The binder covers a patch of 2-C-methyl-D-erythritol 4-phosphate cytidylyltransferase from Clostridium botulinum where a helix, bearing both hydrophobic and acidic side chains, lies beside two loops.

Target sequence: MVSAIVVAGGKGKRMGTVQSKQYLSLNGKPILYYTIKSFLDCKLVDNIILVVPSHEIDYCEKEILEKNSLKVNKIVAGGDERYDSVYNGLIEAKGSDIVLIHDGVRPFVSKETIENAIKYSEEYGAAAPGVMPKDTIKIIDDNRFSIDTPNRSHLISVQTPQAFKFDLIYDCHKKIKNENVNITDDTMVAEYFGNKVYIYPGEYTNIKITTPEDLIIGEYLVNR

Starting minibinder: GVAARLQRILRTYEGFLDQLSDAEWEDFADLAARRAILIDAGEPGATELDEDGRRAHRRYRAQMREARRERRRQQ

Predicted starting complex, target first:
Amino acid sequence: MVSAIVVAGGKGKRMGTVQSKQYLSLNGKPILYYTIKSFLDCKLVDNIILVVPSHEIDYCEKEILEKNSLKVNKIVAGGDERYDSVYNGLIEAKGSDIVLIHDGVRPFVSKETIENAIKYSEEYGAAAPGVMPKDTIKIIDDNRFSIDTPNRSHLISVQTPQAFKFDLIYDCHKKIKNENVNITDDTMVAEYFGNKVYIYPGEYTNIKITTPEDLIIGEYLVNR
Amino acid sequence: GVAARLQRILRTYEGFLDQLSDAEWEDFADLAARRAILIDAGEPGATELDEDGRRAHRRYRAQMREARRERRRQQ
């Protein structure tokens, strides 16, 4: 059983304008519509769990799902941080062999990327897509001087879906709640407890929609 | 303004844009220049440019083509 957890928010009421990003219209449909549709259109995904701020659940059921004839298996209230929201989704994904964790504002994830997420997480336990960063990346000191330039051929900008054997990531999320760490994504959660994460080629089109400029790219991608 | 917005788009999405054919890139540039002009004019919902907008559009399209040529020379 393969479950997809689509996370549409991590910081509730004080991030109102950020939360509205997944409801911004692109070609007459909200961003979140395209994200959910990508997983609905993938036959290998058996179960879709949508995680949204608790005060947005009724809106999502009515205006995103029912209005657009979409169905998901569960809608779950998010928590204070992204990792809390992911954990709430993982509780509802119990019984899965593989779980995919995906940003609700990444509406252009391809079927190939979703299928590779499943394939490589089955093989390696943990996997995520990534692309080589286009800019040179620097390490800086506390005084803002450059102290190193990592080898760019060994650098990846990680994307979602981030995919895991369920027991692996669920156990890691349970344990990380007792740690005092700043968590940025689910690959970090897995790595913190010693699990290797396999990175496979992602796509530059698998963008987050967060700015007006992103909507211009989104409009192009939708209409191409 | 418009030029700054277009430069941010070209820089931010260069990985994607590098993968476009010439025809696809021209379609993208047409859309991006039009939207950037309409947004800066305070008419983000409009679909058509007025005469001043059409002249600006041609100018920004030319600038975008030159930026693309420069980037391709550096690769």

The helical part of the patch runs from Glu213 to Leu221, and the loops supply Met132 to Asp135 and Tyr204 to Lys208. The binder has 75 residues, so every residue numbered above 75 is the target's. All structures and effects on binding here come from calculation, with nothing measured at the bench. Each mutant is compared with the parent sequence, the best design up to that point.

## Mutant 1: Asp40

Asp40, on the binder's second helix, makes no lasting contact with the target. What does changing Asp40 to Glu do?

Result: Predicted binding is about the same, and the parent sequence stays. Glu40 also lacks a steady partner, which probably explains the indifference.

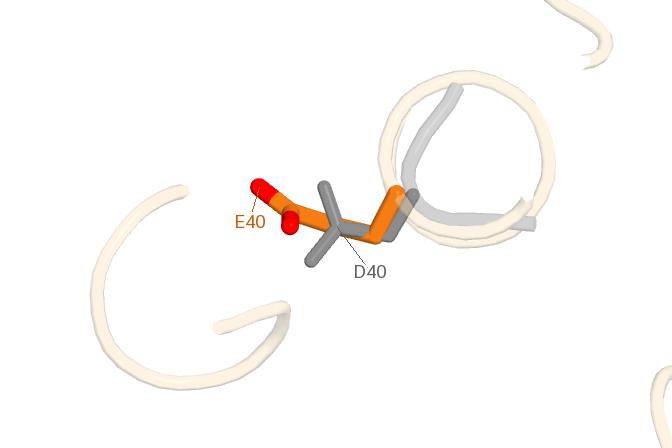
Asp40 to Glu, with the old side chain gray and the new one orange; target residues, blue in close-ups, are too distant to appear here. Each close-up shows one of several predicted models, with close polar atoms joined by dashes; a bond that most other predictions lack is treated as absent in the text.

## Mutant 2: Phe16

Phe16, on the binder's first helix, rests against Tyr204, Thr205, Tyr220 and Leu221. How does Phe16 to Asn fare?

Result: Predicted affinity falls sharply. The binder cannot be placed reliably, suggesting that a small polar amide is a poor substitute on this largely hydrophobic surface.

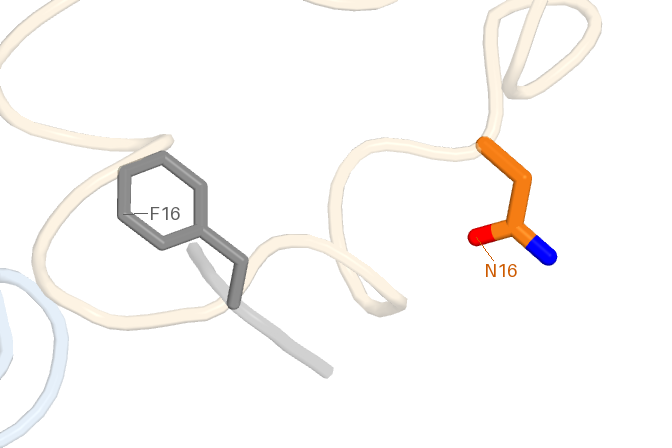
Phe16 to Asn, with the old binder overlaid on the new pose and no target residue near enough to draw.

## Mutant 3: Leu31

Leu31, on the second helix, lies against Glu219 and Tyr220. What follows from Leu31 to Asn?

Result: The change is predicted to impair binding greatly. Asn31 only grazes Glu219 and leaves Tyr220, while Arg35 loses contact with Ile216. The loss of nonpolar cover on the target helix is the likely cost.

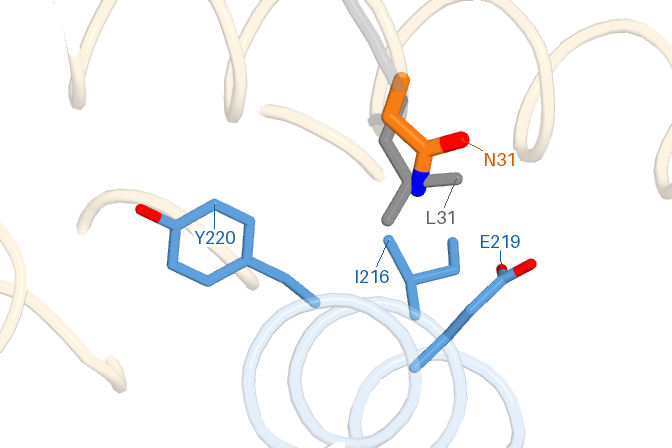
Leu31 to Asn, beside target Ile216, Glu219 and Tyr220.

## Mutant 4: Ile9 and Phe28

Ile9 on the first helix touches Glu213, Ile216 and Ile217; Phe28 on the second touches Ile217 and Tyr220. What happens with Ile9 to Lys plus Phe28 to Met?

Result: Predicted binding is far weaker, and no dependable arrangement emerges. A charge among the target's isoleucines could be responsible, as could the missing aromatic ring.

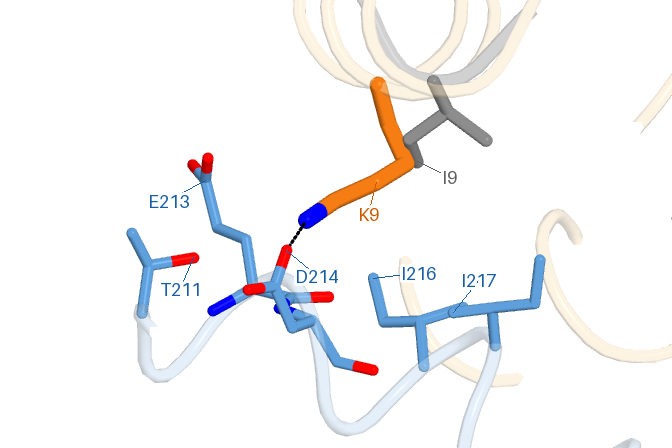
Ile9 to Lys, near target Glu213, Ile216 and Ile217.

## Mutant 5: Arg5 and Tyr13

On the first helix, Arg5 forms a salt bridge with Glu213, while Tyr13 contacts Ile207 and Ile217 and hydrogen-bonds to Asp214. What about Arg5 to Tyr with Tyr13 to Arg?

Result: The pair is disfavored by the calculation. Tyr5 meets Glu213 and Ile216. Arg13 keeps the isoleucine contacts, pairs with Asp214 and bonds to the Lys208 backbone. These gains may not repay the lost Arg5 salt bridge or the partial burial of a charge.

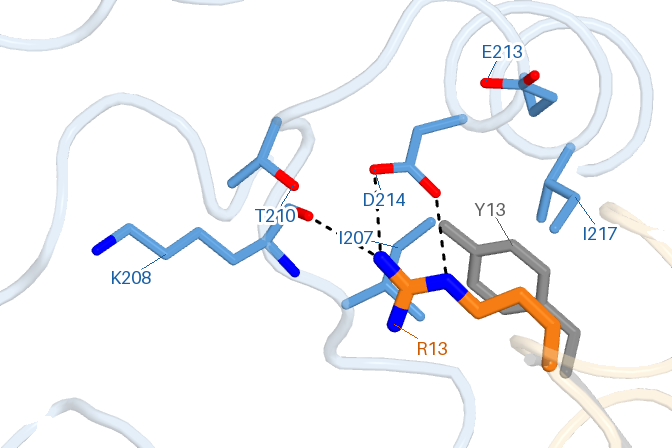
Tyr13 to Arg, among target Ile207, Lys208, Asp214 and Ile217.

## Mutant 6: Gly15

Gly15, on the first helix, only brushes Lys134 and Tyr204 in the target's loops. What does Gly15 to Gln do?

Result: Predicted affinity rises, and this becomes the parent sequence. Gln15 lies against both residues and hydrogen-bonds to Tyr204 and the Met132 backbone, while Arg11 gains a salt bridge with Asp135. The side chain plausibly fills space that glycine leaves empty.

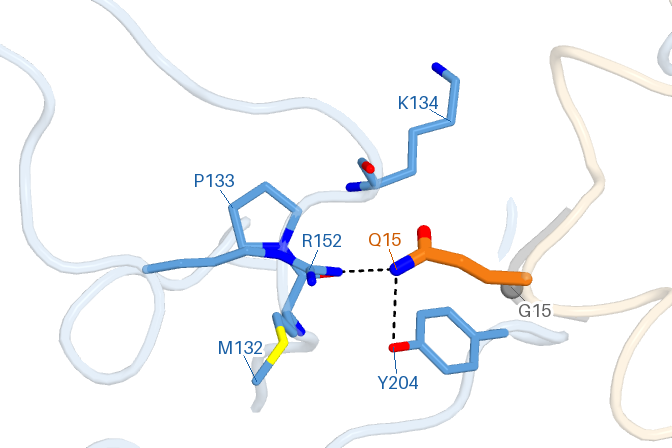
Gly15 to Gln, with target Met132, Lys134 and Tyr204.

## Mutant 7: Arg8

Arg8, on the first helix, forms a salt bridge with Glu213. What comes of reversing its charge, Arg8 to Glu?

Result: Predicted binding hardly moves, and Arg8 stays. Glu8 scarcely reaches Glu213, so the bridge seems dispensable, perhaps because Arg5 pairs with the same glutamate.

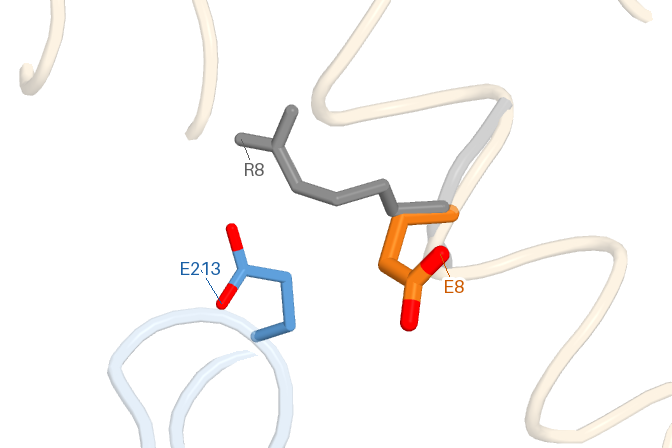
Arg8 to Glu, beside target Glu213.

## Mutant 8: Arg11 and Tyr13

Arg11, on the first helix, pairs with Asp135, and Tyr13 contacts Ile207, Asp214 and Ile217. How do Arg11 to Asp and Tyr13 to His fare together?

Result: Predicted binding is slightly weaker. His13 preserves the tyrosine's contacts, including its hydrogen bond, but Asp11 has no steady partner and Gln15 loses its bond to Tyr204. Either the lost salt bridge or the smaller ring could be responsible.

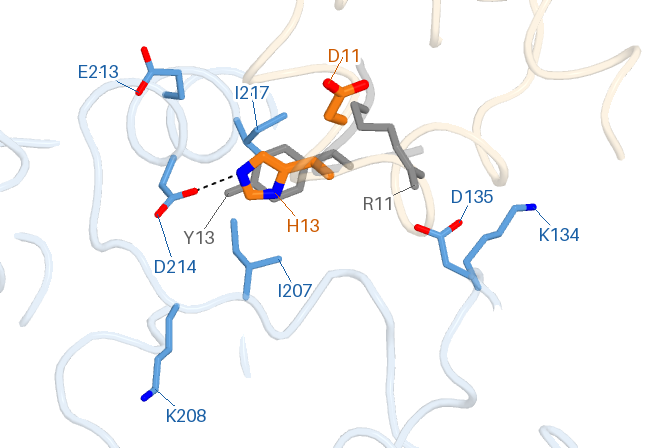
Arg11 to Asp and Tyr13 to His, with target Asp135, Ile207, Asp214 and Ile217.

## Mutant 9: Gln15 and Glu24

Gln15 engages Met132, Lys134 and Tyr204, while Glu24, on the second helix, makes a backbone hydrogen bond to Tyr220. What is the effect of Gln15 to Trp with Glu24 to Phe?

Result: The calculation strongly disfavors this mutant, and its placement is uncertain. Tryptophan may be too bulky for the loops, or Phe24 may disturb the region around Tyr220.

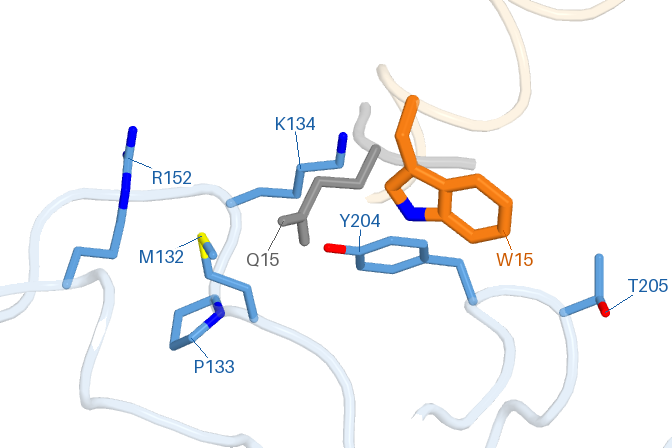
Gln15 to Trp, near target Met132, Lys134 and Tyr204.

## Mutant 10: Thr12 and Gln15

Thr12, on the first helix, just reaches Lys134, and Gln15 bonds to Met132 and Tyr204. Where do Thr12 to Lys and Gln15 to Tyr lead?

Result: Predicted affinity is essentially unchanged, so neither is kept. Lys12 forms a salt bridge with Asp214, Tyr15 rests on Lys134 and Tyr204, and both make hydrogen bonds with Lys134. The new interactions may simply offset the glutamine's lost bonds.

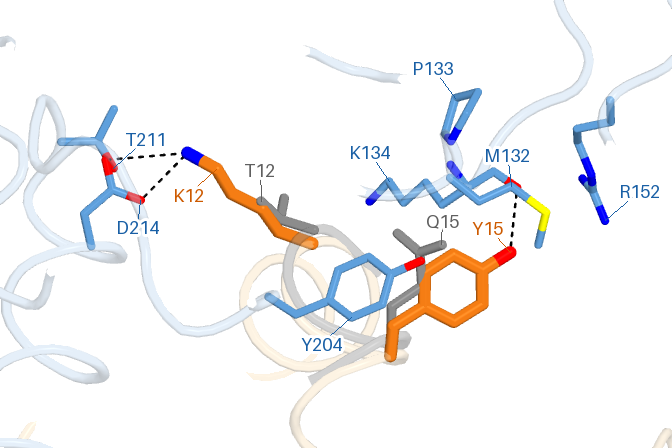
Thr12 to Lys and Gln15 to Tyr, with target Lys134, Tyr204 and Asp214.

## Mutant 11: Gln15 and Gln19

Gln15 hydrogen-bonds to the target's loops, and nearby Gln19 skims Tyr204. What happens with Gln15 to Leu and Gln19 to Trp?

Result: Predicted affinity falls steeply. Leu15 still touches Lys134 and Tyr204 without the hydrogen bonds, Trp19 finds no stable contact, and Tyr13 fits less closely against Asp214. These shifts do not readily explain so large a drop.

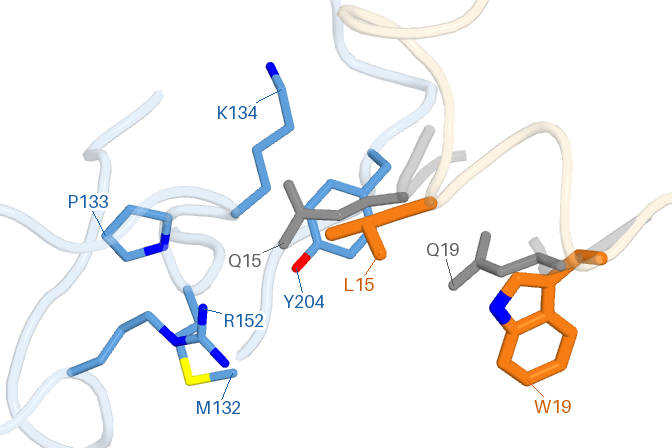
Gln15 to Leu and Gln19 to Trp, near target Met132, Lys134 and Tyr204.

## Mutant 12: Tyr13 and Phe16

Tyr13 sits against Ile207, Asp214 and Ile217, and Phe16 now touches Thr205, Tyr220 and Leu221. What about Tyr13 to His with Phe16 to Met?

Result: The pair is predicted to impair binding slightly. His13 keeps the hydrogen bond to Asp214 but fits less snugly there; Met16 trades Tyr220 for Tyr204 and Ile217. Mutant 8 shares His13 and a similar loss, which casts suspicion on histidine without isolating it.

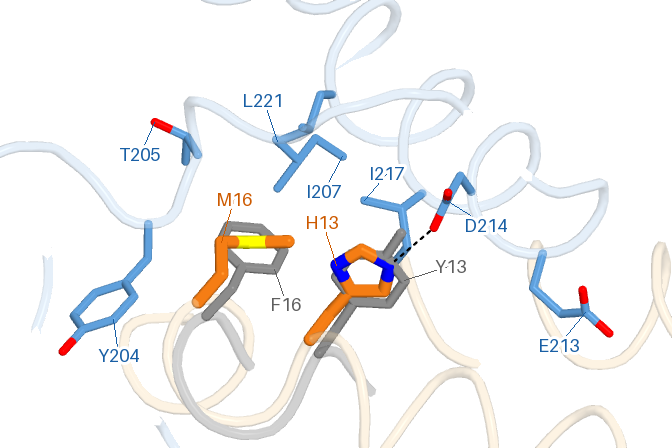
Tyr13 to His and Phe16 to Met, with target Tyr204, Ile207, Asp214 and Ile217.

## Mutant 13: Gln15 and Glu43

Gln15 bonds to Met132 and Tyr204, whereas Glu43, in a binder loop, has no regular target partner. What do Gln15 to Pro and Glu43 to Arg do?

Result: Predicted binding stays about level, and the parent sequence stands. Pro15 touches Lys134 and Tyr204, and Arg43 remains unengaged. The glutamine's hydrogen bonds thus appear nonessential, making their loss an unlikely sole cause for mutant 11.

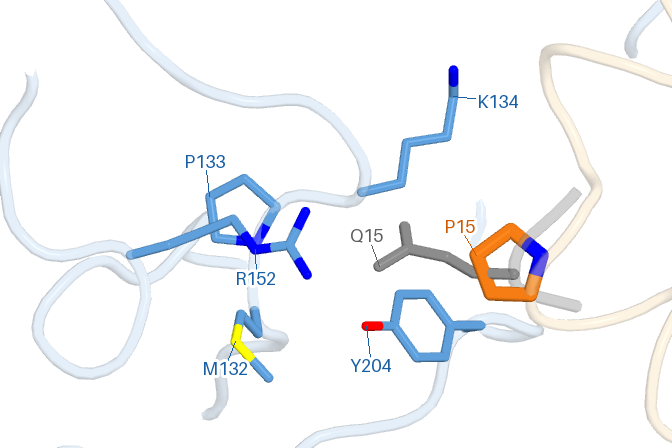
Gln15 to Pro, beside target Met132, Lys134 and Tyr204.

## Mutant 14: Glu14 and Phe16

Glu14, on the first helix, leans on Lys134, and Phe16 on Thr205, Tyr220 and Leu221. How does Glu14 to Gly combine with Phe16 to Met?

Result: Predicted binding is slightly stronger, and both changes enter the parent sequence. Met16 contacts Tyr204, Thr205, Ile217 and Leu221; Gly14 has no steady partner, and Arg11 loses its salt bridge. Flexible methionine may fit better, or removing a negative charge near Asp135 may help.

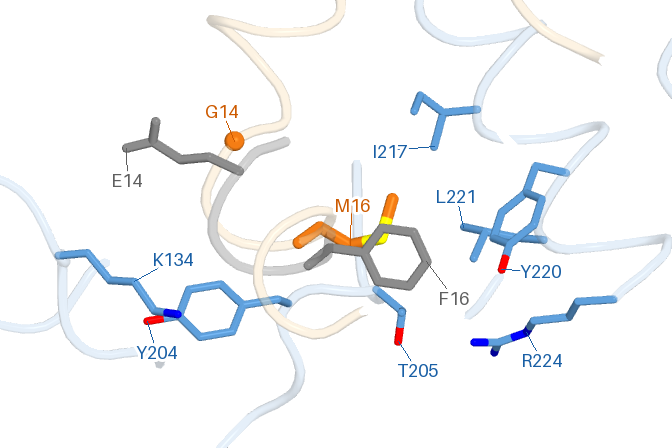
Glu14 to Gly and Phe16 to Met, with target Lys134, Tyr204, Ile217 and Leu221.

## Mutant 15: Gln15

In this parent sequence, Gln15 rests against Lys134 and Tyr204 without its earlier hydrogen bonds. What follows from returning Gln15 to Gly?

Result: Predicted affinity is much the same, and Gln15 stays. Gly15 makes only glancing contact and Met16 loses Tyr204, but Arg11 regains its bridge to Asp135, possibly compensating. The glutamine's value seems to depend on its neighbors.

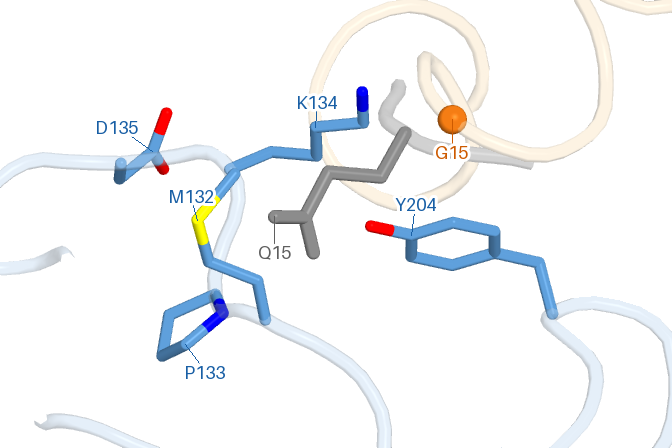
Gln15 to Gly, near target Lys134, Asp135 and Tyr204.

## Mutant 16: Arg5 and Ile9

Arg5 pairs with Glu213, and Ile9 lies across Glu213, Ile216 and Ile217. What comes of Arg5 to His with Ile9 to Lys?

Result: The changes are predicted to impair binding severely, leaving no trustworthy model of the complex. Lys9 is shared with mutant 4, so charge on a hydrophobic surface is the leading suspect, though it is never tested alone.

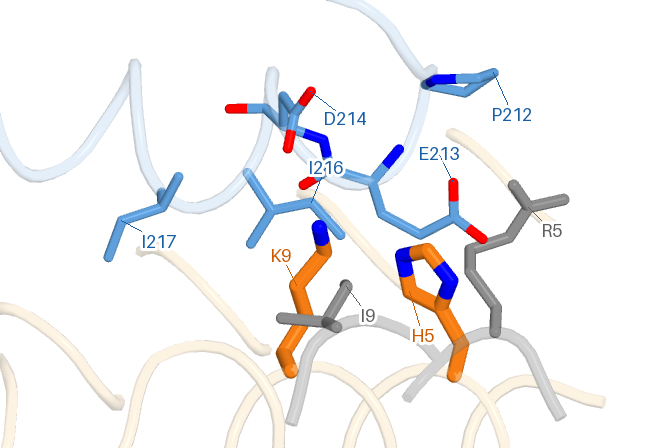
Arg5 to His and Ile9 to Lys, with target Glu213, Ile216 and Ile217.

## Mutant 17: Gln15 and Met16

Gln15 touches Lys134 and Tyr204, and Met16 touches Tyr204, Thr205, Ile217 and Leu221. What if Gln15 to Gly comes with Met16 to Phe?

Result: Predicted binding is weaker. Gly15 again only skims the loops, and Phe16 reaches Tyr220 but not Tyr204. Mutant 15 differs only at position 16, so methionine appears to suit this background better than the rigid ring does.

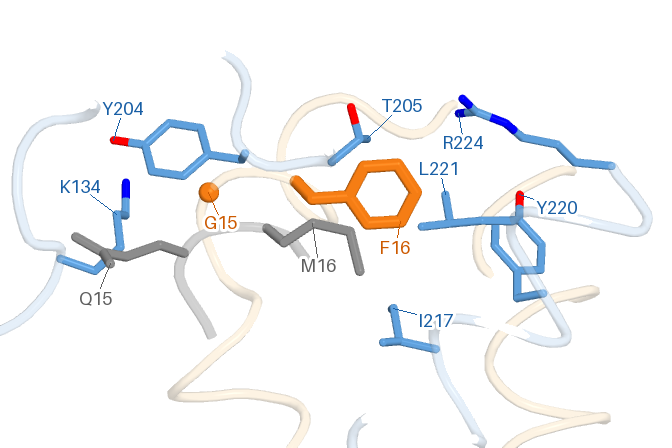
Gln15 to Gly and Met16 to Phe, with target Lys134, Tyr204, Ile217 and Tyr220.

## Mutant 18: Gly14 and Met16

Gly14 has no lasting target contact, while Met16 spans Tyr204, Thr205, Ile217 and Leu221. How do Gly14 to Ala and Met16 to Leu fare?

Result: The pair is favored by the calculation and carried forward. Leu16 keeps those contacts except Leu221, and Ala14 adds none, so contacts alone do not explain the gain. Alanine may steady the helix, and leucine may sacrifice less freedom on binding than methionine.

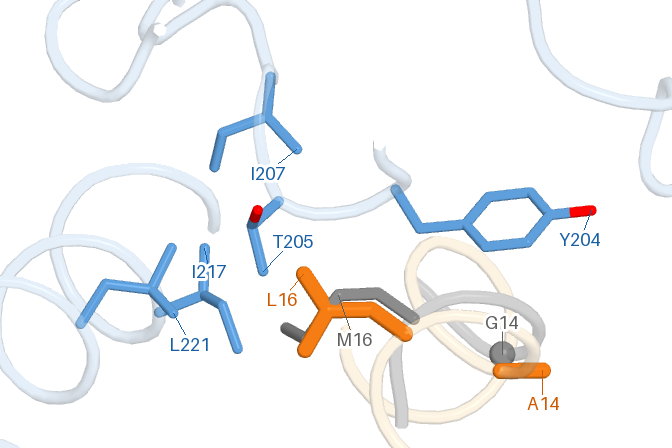
Gly14 to Ala and Met16 to Leu, with target Tyr204, Thr205 and Ile217.

## What the target wants

Mutant 18 is the best design overall, with far stronger predicted binding than the start. Its net changes are Glu14 to Ala, Gly15 to Gln and Phe16 to Leu.

Final sequence: GVAARLQRILRTYAQLLDQLSDAEWEDFADLAARRAILIDAGEPGATELDEDGRRAHRRYRAQMREARRERRRQQ

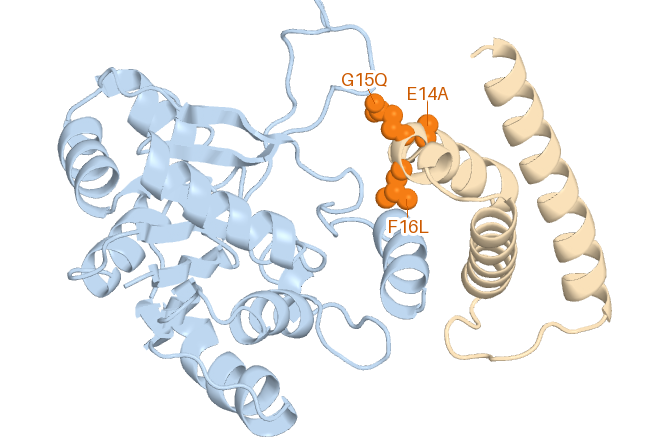
The final complex, with the target pale blue, the binder pale orange and side chains that differ from the start as orange spheres.

The predictions favor hydrophobic cover over the target's helix and the adjoining Tyr204 and Thr205, supplied by binder Ile9, Leu16, Phe28 and Leu31. At position 16 they lean toward a nonaromatic hydrophobic side chain, with leucine beside Ala14 the best combination tried. Leu20, Ile39 and the salt bridge from Arg35 to Glu219 also belong to the modelled interface, but go untested.

Around this core, the favored design keeps Tyr13, whose ring meets Ile207 and Ile217 while it hydrogen-bonds to Asp214, and Arg5 opposite Glu213. Gln15 reaches the target's loops, although its benefit depends on context and other residues can serve. Positions 8, 40 and 43 tolerate the changes tried.

The calculations argue most clearly against a small polar residue at 16 or 31. From paired changes, and so less certainly, they also discourage lysine at 9, arginine or histidine at 13, and tryptophan at 15 or 19.